Client: Which surface does this nanobody cover on its target, ribonuclease P protein component 1 from Methanocorpusculaceae?

Target: MITPQNILRHELIGLLVSVESSPNRYEEGISGVIVDETRNTLRIHTGNGIKCLEKQCKLLRVTLPDSVQVIIDGNALSVSPTRRVSMRVSPYRKV

Starting nanobody: EVQVVESGGGLVQPGGSLRLSCAASGFTFGSEIINIGWYRQAPGNQHERVAIIIDEDMKYYPDSVKGRFTISRDNAKNTGYLQMNSLKSEDTAVYYCATIIQDSNGDFRYYWGQGTQVTVSS

Co-folded model of the target and the binder:
Amino acid sequence: MITPQNILRHELIGLLVSVESSPNRYEEGISGVIVDETRNTLRIHTGNGIKCLEKQCKLLRVTLPDSVQVIIDGNALSVSPTRRVSMRVSPYRKV
Amino acid sequence: EVQVVESGGGLVQPGGSLRLSCAASGFTFGSEIINIGWYRQAPGNQHERVAIIIDEDMKYYPDSVKGRFTISRDNAKNTGYLQMNSLKSEDTAVYYCATIIQDSNGDFRYYWGQGTQVTVSS
């Protein structure tokens, strides 16, 4: 199961997320299921359609499948999902 | 309330195949299954997600099963499937289905099944 300790090493697609804090106040409280992730963005299936959000400068509340919640600094997510996993598994690999 | 039930587990020899099913029922009017995911946990090992499907163009697998496992869903039956080919002893685990369902109020929840045992042994 994905956990708070390893969440940065896992793909976030398919997880529940909400915006806990954002420089843009109107983004706070946006919630739904992550359906796509790029290096710098998340696309979220909300009740009001798909929203595309920048990761930077946001705190994201992720609800894990076991209902545990994790607050993640969006800046820590600003690498591609594939690269994040590779870096964590093989720290000596050239990036 | 929504219920999720896995089936199709069993004992199989290395190199064999199994097809798991994940049937969801008990929906309220206006509810939608957003995704269907498969997770596994073996005794003494960490758990892992082995597949997730959001729609036919959005399927994701870790490297440990990519090319061997195929996820699909049948929205008319509210059922997800995991086709597992070229099974290895390392695939031995309890396999759990998890879904995210959005209700008519727009709220999202996880729903889990009870798990189905897959054993790959000669």
């Amino acid at each position: 199961m994905i956990t708070p300790q390893n969440i940065l090493r896992h793909e976030l697609i398919g997880l529940l997320v909400s915006v806990e804090s954002s420089p843009n106040r109107y983004e706070e409280g946006i919630s739904g299921v992550i359906v796509d992730e790029t290096r710098n963005t998340l696309r979220i299936h909300t009740g009001n359609g798909i929203k595309c959000l920048e990761k930077q400068c946001k705190l994201l509340r992720v609800t894990l499948p076991d209902s545990v919640q994790v607050i993640i600094d969006g800046n820590a997510l600003s690498v591609s999902p594939t690269r994040r996993v590779s870096m964590r598994v093989s720290p000596y690999r050239k990036v | 309330e929504v219920q999720v039930v896995e089936s199709g587990g069993g004992l199989v020899q290395p190199g064999g195949s199994l097809r798991l099913s994940c049937a969801a029922s008990g929906f309220t009017f206006g509810s939608e299954i957003i995704n269907i995911g498969w997770y596994r946990q073996a005794p003494g090992n960490q758990h892992e997600r082995v597949a997730i499907i959001i729609d036919e163009d959005m399927k994701y697998y870790p490297d440990s099963v990519k090319g061997r496992f195929t996820i699909s869903r049948d929205n008319a039956k509210n059922t997800g499937y995991l086709q597992m080919n070229s099974l290895k002893s390392e695939d031995t685990a309890v396999y759990y289905c998890a879904t995210i369902i959005q209700d008519s109020n727009g709220d999202f929840r996880y729903y889990w099944g009870q798990g189905t045992q897959v054993t790959v042994s000669s």

Consultant: A largely hydrophobic patch of strands and loops, including target Ile13, Leu16, Val33, Val35 and Pro65. Numbering runs sequentially along each chain, not by an antibody scheme. Every structure and outcome here is a prediction, not a measurement.

Client: In the binder, how is binding affected by valine in place of Ile54 and tryptophan in place of Tyr110?

Consultant: Very negatively, by prediction. Ile54 rests on target Val35, while Tyr110 hydrogen-bonds to the backbone of target Leu16 and Thr63. The variant has no reliable placement, so its contacts offer no explanation.

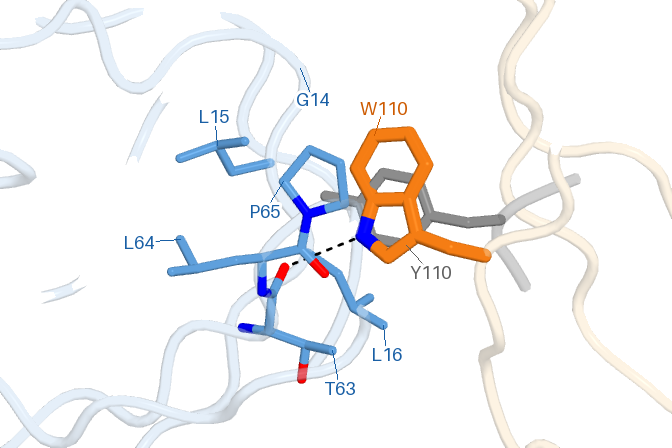
Tryptophan (orange) in place of binder Tyr110 (gray), with target residues in blue, including Leu16 and Pro65. Each close-up shows one of several predicted models, with close polar atoms joined by dashes; some don't hold up in repeat predictions, and the text doesn't count them.

Client: Would leucine in place of Asp55 and arginine in place of Tyr60 be worth keeping?

Consultant: Yes, predicted binding improves, making this the running best. In CDR2, Leu55 meets target His45, where aspartate had no stable partner. Arg60 still touches target Ile13 and, along with binder Arg49, gains a salt bridge to target Glu11. Either mutation may be responsible.

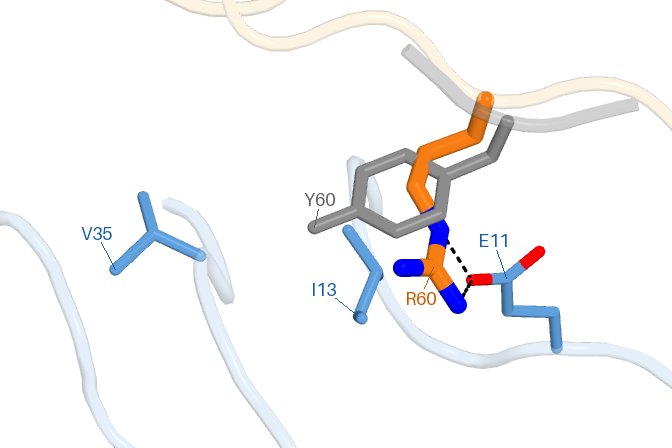
Arginine in place of binder Tyr60, with target Glu11 and Ile13.

Client: Say what asparagine in place of Arg60 and glutamine in place of Tyr110 do to the interaction.

Consultant: They loosen it greatly in the model. No dependable pose emerges, perhaps because a salt bridge and an aromatic contact go together.

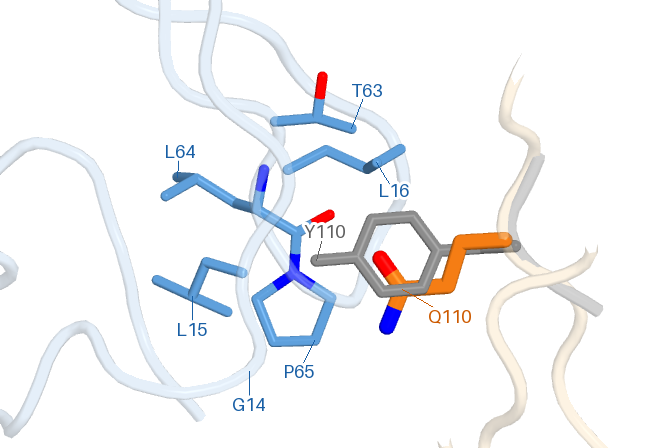
Glutamine in place of binder Tyr110, with target Leu16 and Pro65.

Client: Do threonine in place of Ile52 and lysine in place of Leu55 raise, lower or preserve binding?

Consultant: They lower predicted binding. Threonine loses isoleucine's contact with target Gly14, and lysine only grazes target His45. Binder Asn35's hydrogen bond and Arg49's salt bridge also disappear.

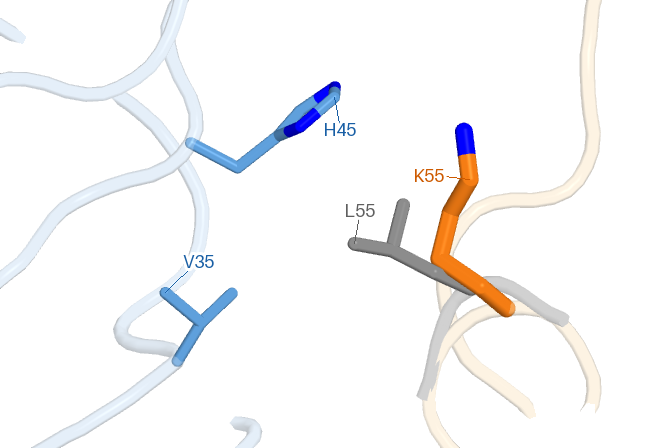
Lysine in place of binder Leu55, with target Val35 and His45.

Client: How is binding affected by tyrosine in place of Ile34?

Consultant: Very negatively, as modelled. This CDR1 position keeps touching target Val33 and His45 and adds a hydrogen bond to the latter, so the contacts don't explain the drop.

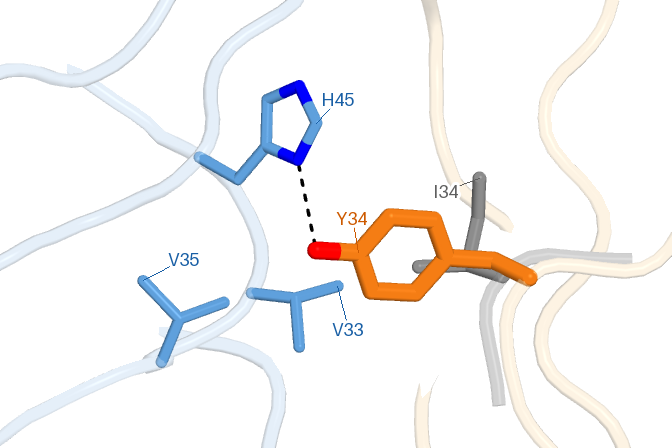
Tyrosine in place of binder Ile34, with target Val33 and His45.

Client: Would isoleucine in place of Leu55 and proline in place of Ile100 be worth adopting?

Consultant: No, predicted binding declines sharply. Ile55 adds target Val35, but position 100 in CDR3 loses target Val33, and binder Tyr110 loses its bond to target Thr63. Proline may distort the loop, though its effect isn't isolated.

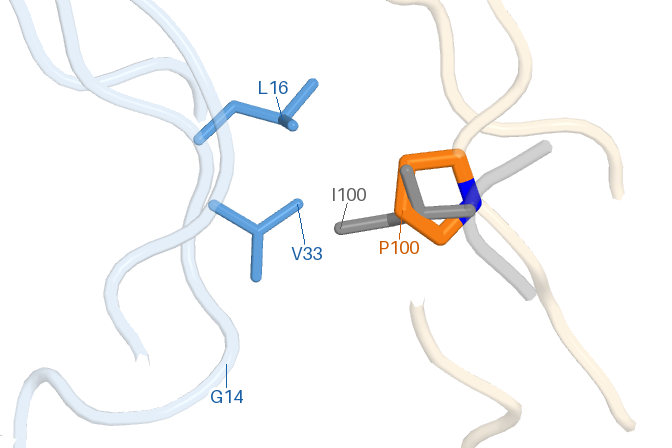
Proline in place of binder Ile100, with target Leu16 and Val33.

Client: What do tyrosine in place of Phe108 and phenylalanine in place of Tyr110 do to the interaction?

Consultant: They are predicted to loosen it. Tyr108 gains hydrogen bonds to target His45 but leaves target Thr46. Phe110, lacking the hydroxyl, loses both backbone bonds and touches only target Pro65.

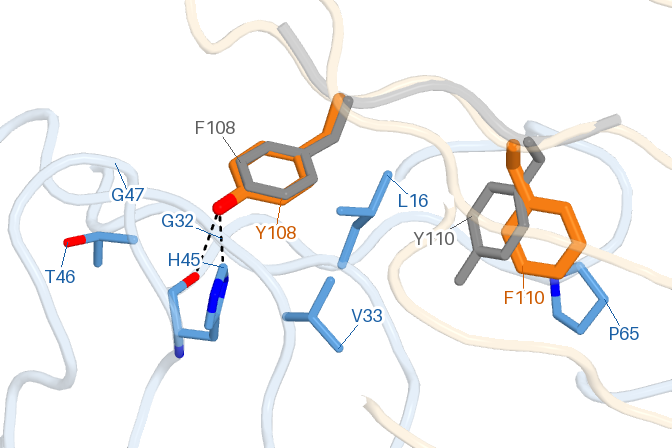
Tyrosine in place of binder Phe108 and phenylalanine in place of Tyr110, with target His45 and Pro65.

Client: Does isoleucine in place of Met58 raise, lower or preserve binding?

Consultant: It raises predicted binding and joins the running best. Both side chains lie against target Val35; the stiffer, branched isoleucine may sacrifice less freedom there.

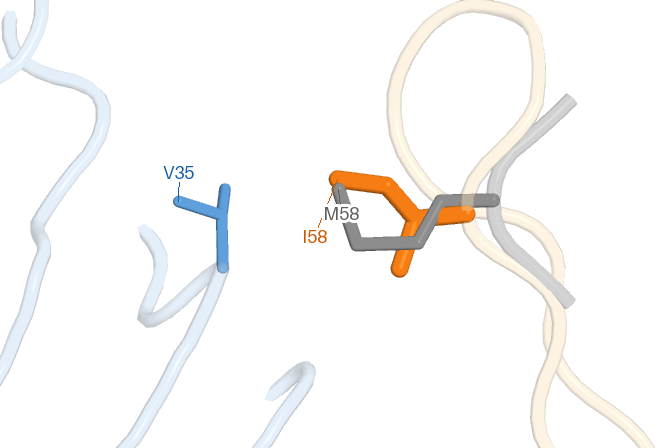
Isoleucine in place of binder Met58, with target Val35.

Client: How is binding affected by arginine in place of Ile34 and asparagine in place of Phe108?

Consultant: Negatively, by prediction. Arg34 keeps isoleucine's partners, but where phenylalanine spans target Leu16, Gly32, Val33 and Thr46, small, polar asparagine reaches only Leu16.

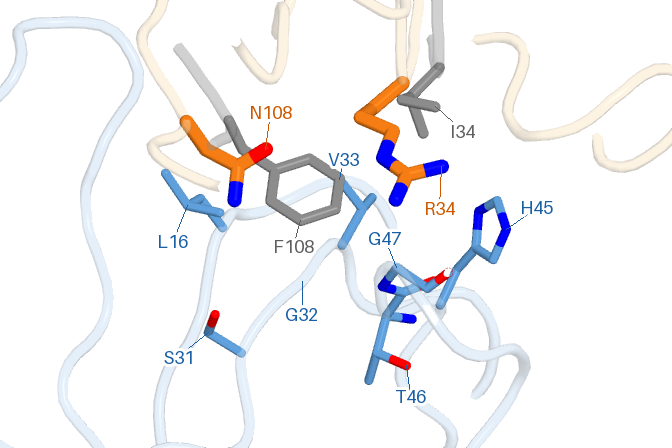
Arginine in place of binder Ile34 and asparagine in place of Phe108, with target Leu16, Val33 and His45.

Client: Would lysine in place of Arg60 and leucine in place of Phe108 be worth keeping?

Consultant: No, computed binding declines. Lysine retains the salt bridge, and leucine loses only target Thr46, suggesting that shape matters beyond charge and hydrophobicity.

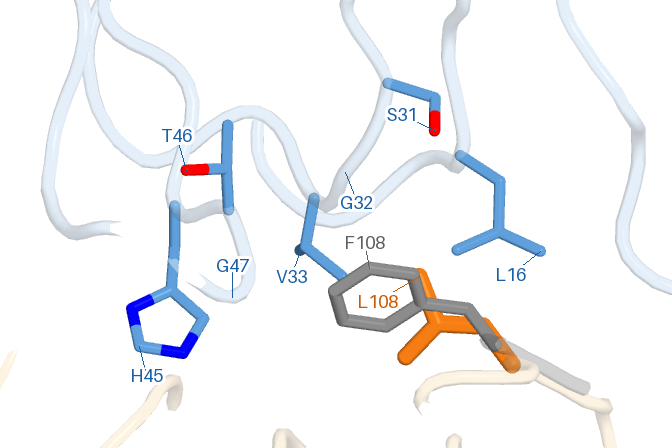
Leucine in place of binder Phe108, with target Leu16, Val33 and Thr46.

Client: Say what aspartate in place of Leu55 and asparagine in place of Arg60 do.

Consultant: They greatly loosen the modelled interaction, leaving no convincing pose. Removing both leucine's packing on target His45 and the charge facing target Glu11 is a plausible cause.

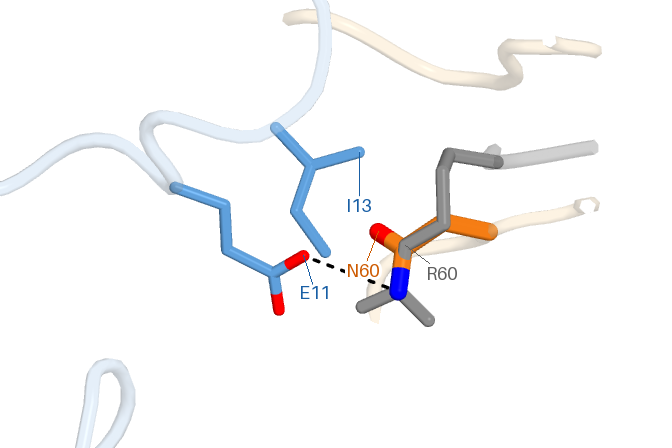
Asparagine in place of binder Arg60, with target Glu11 and Ile13.

Client: Do arginine in place of Asn35 and methionine in place of Arg60 raise, lower or preserve binding?

Consultant: They lower it, by prediction. Arg35 keeps the backbone bond to target Gly14, though binder Ile52 loses contact there. Neutral methionine touches target Ile13 but cannot form the salt bridge.

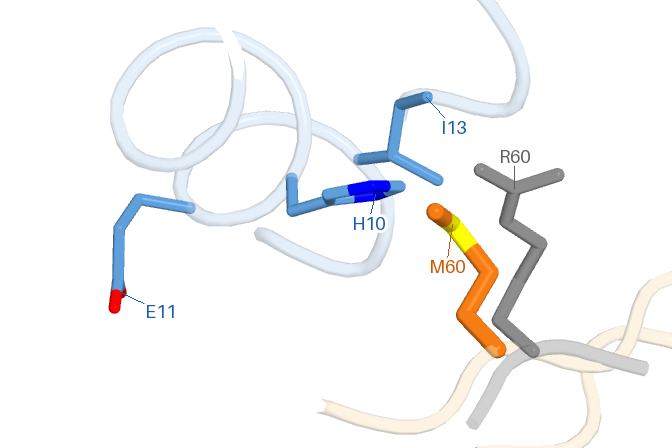
Methionine in place of binder Arg60, with target Glu11 and Ile13.

Client: How is binding affected by glutamine in place of Ile54 and proline in place of Arg60?

Consultant: Very negatively in the model, with no trustworthy pose. The replaced residues both cover target Ile13, and proline removes a charge and may strain the backbone.

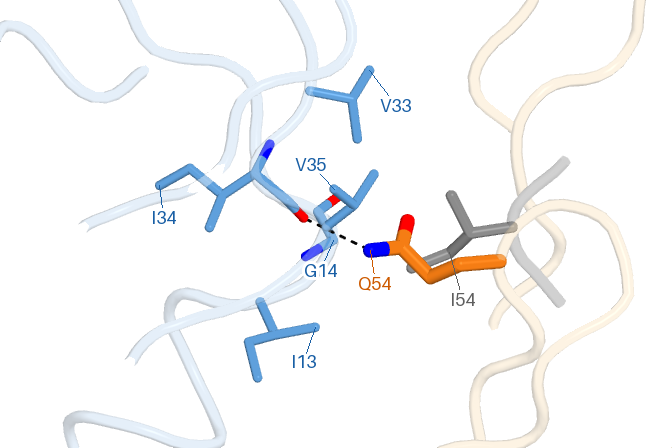
Glutamine in place of binder Ile54, with target Ile13 and Gly14.

Client: Would glutamate in place of Gln102 and asparagine in place of Asp107 be worth keeping?

Consultant: Not especially; predicted binding barely changes, and the running best stands. Either residue at 102 merely brushes target His45 to Gly47, and neither at 107 makes lasting contact.

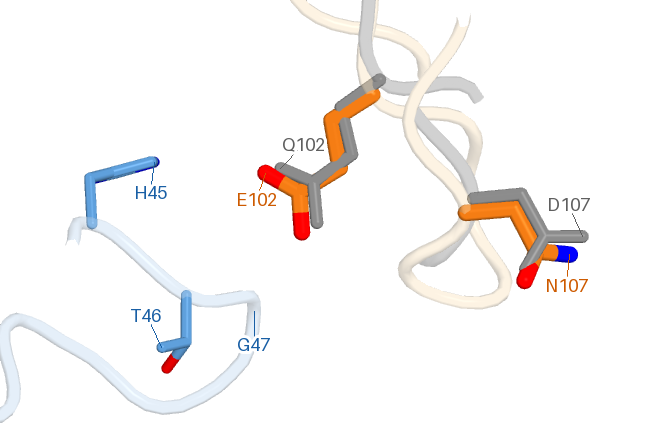
Glutamate in place of binder Gln102 and asparagine in place of Asp107, with target His45 to Gly47.

Client: What do serine in place of Phe108 and phenylalanine in place of Tyr110 do to the interaction?

Consultant: They loosen it greatly, as computed. Serine retains only target Leu16. Phe110 keeps tyrosine's packing without its hydrogen bonds, and binder Ile34 and Ile52 lose contacts too.

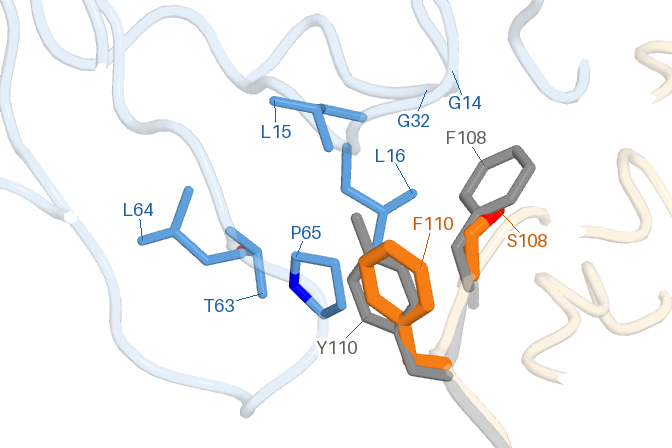
Serine in place of binder Phe108 and phenylalanine in place of Tyr110, with target Leu16 and Thr63.

Client: Do tyrosine in place of Ile34 and valine in place of Ile54 raise, lower or preserve binding?

Consultant: They raise predicted binding, giving a new running best. Tyr34 keeps isoleucine's partners and adds packing and a backbone hydrogen bond at target Thr46. Val54 trades target Gly14 for Val35, which binder Ile58 releases, and binder Leu55 reaches target Ile50. Tyrosine alone fares badly earlier, so its value seems to depend on binder Val54, Ile58 or both.

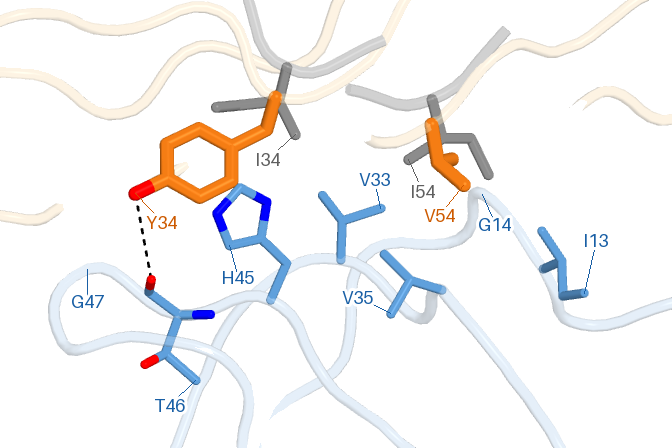
Tyrosine in place of binder Ile34 and valine in place of Ile54, with target Ile13, Val35 and Thr46.

Client: How is binding affected by tryptophan in place of Tyr110 alone?

Consultant: It isn't, really, by prediction, so tyrosine stays. Tryptophan exchanges target Leu16 for Leu15 and bonds to the backbone of target Thr63 and Leu64, apparently doing a similar job. Its earlier collapse alongside Val54 therefore seems to depend on the surrounding sequence.

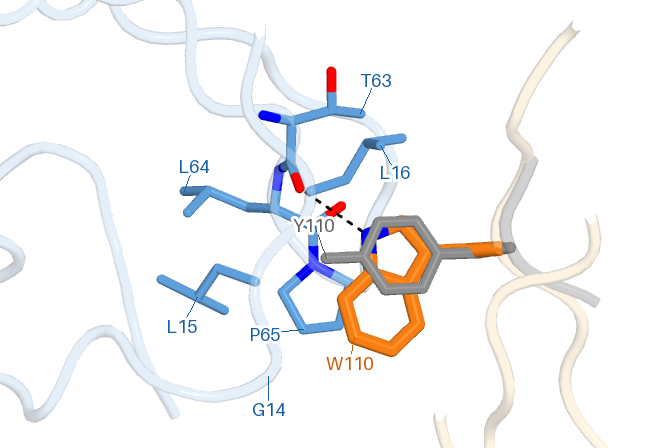
Tryptophan in place of binder Tyr110, with target Leu15, Thr63 and Leu64.

Client: Would proline in place of Phe108 be worth keeping?

Consultant: No, expected binding declines. Proline holds target Leu16 but loses Ser31 and Gly32. New hydrogen bonds from binder Glu32 and Tyr34 apparently don't compensate.

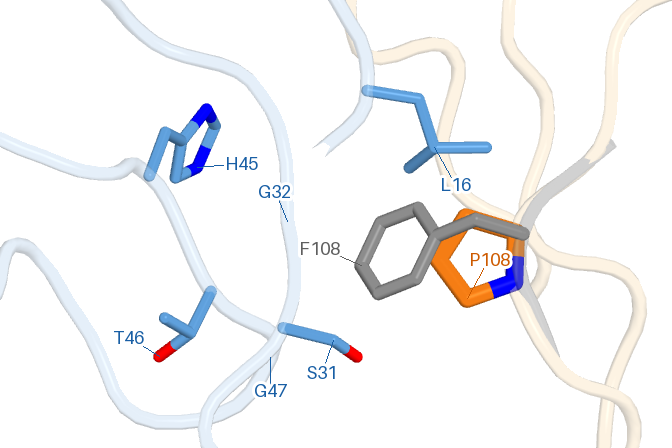
Proline in place of binder Phe108, with target Leu16, Ser31 and Gly32.

Client: Which design is best overall?

Consultant: The one carrying Tyr34, Val54, Leu55, Ile58 and Arg60. Its predicted binding is far better than the start's, with moderate confidence in the interface.

Final nanobody: EVQVVESGGGLVQPGGSLRLSCAASGFTFGSEIYNIGWYRQAPGNQHERVAIIVLEDIKRYPDSVKGRFTISRDNAKNTGYLQMNSLKSEDTAVYYCATIIQDSNGDFRYYWGQGTQVTVSS

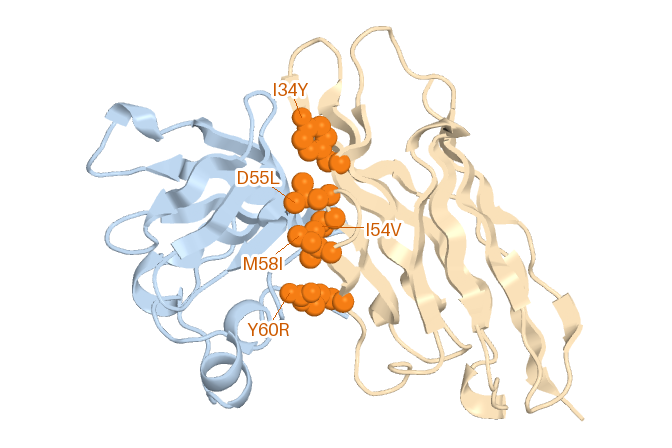
The final complex, target pale blue and binder pale orange, with changed side chains as orange spheres.

Client: What does this target want from a binder?

Consultant: The predictions favor arginine at binder position 60, facing target Glu11, and hydrophobic side chains at 52, 54, 55 and 100 over the strands and target Ile13, with isoleucine at 58. They favor phenylalanine at 108 against target Leu16, and at 110 an aromatic that can hydrogen-bond to the target backbone. Tyr34 is favored only in company with Val54 and Ile58. Binder Asn35 and framework His47, Arg49 and Trp112 supply further backbone bonds.

They disfavor shrinking 108, removing the hydrogen-bond donor at 110, replacing Arg60, and putting proline or polar residues at the hydrophobic contacts, although much of that evidence comes from paired mutations.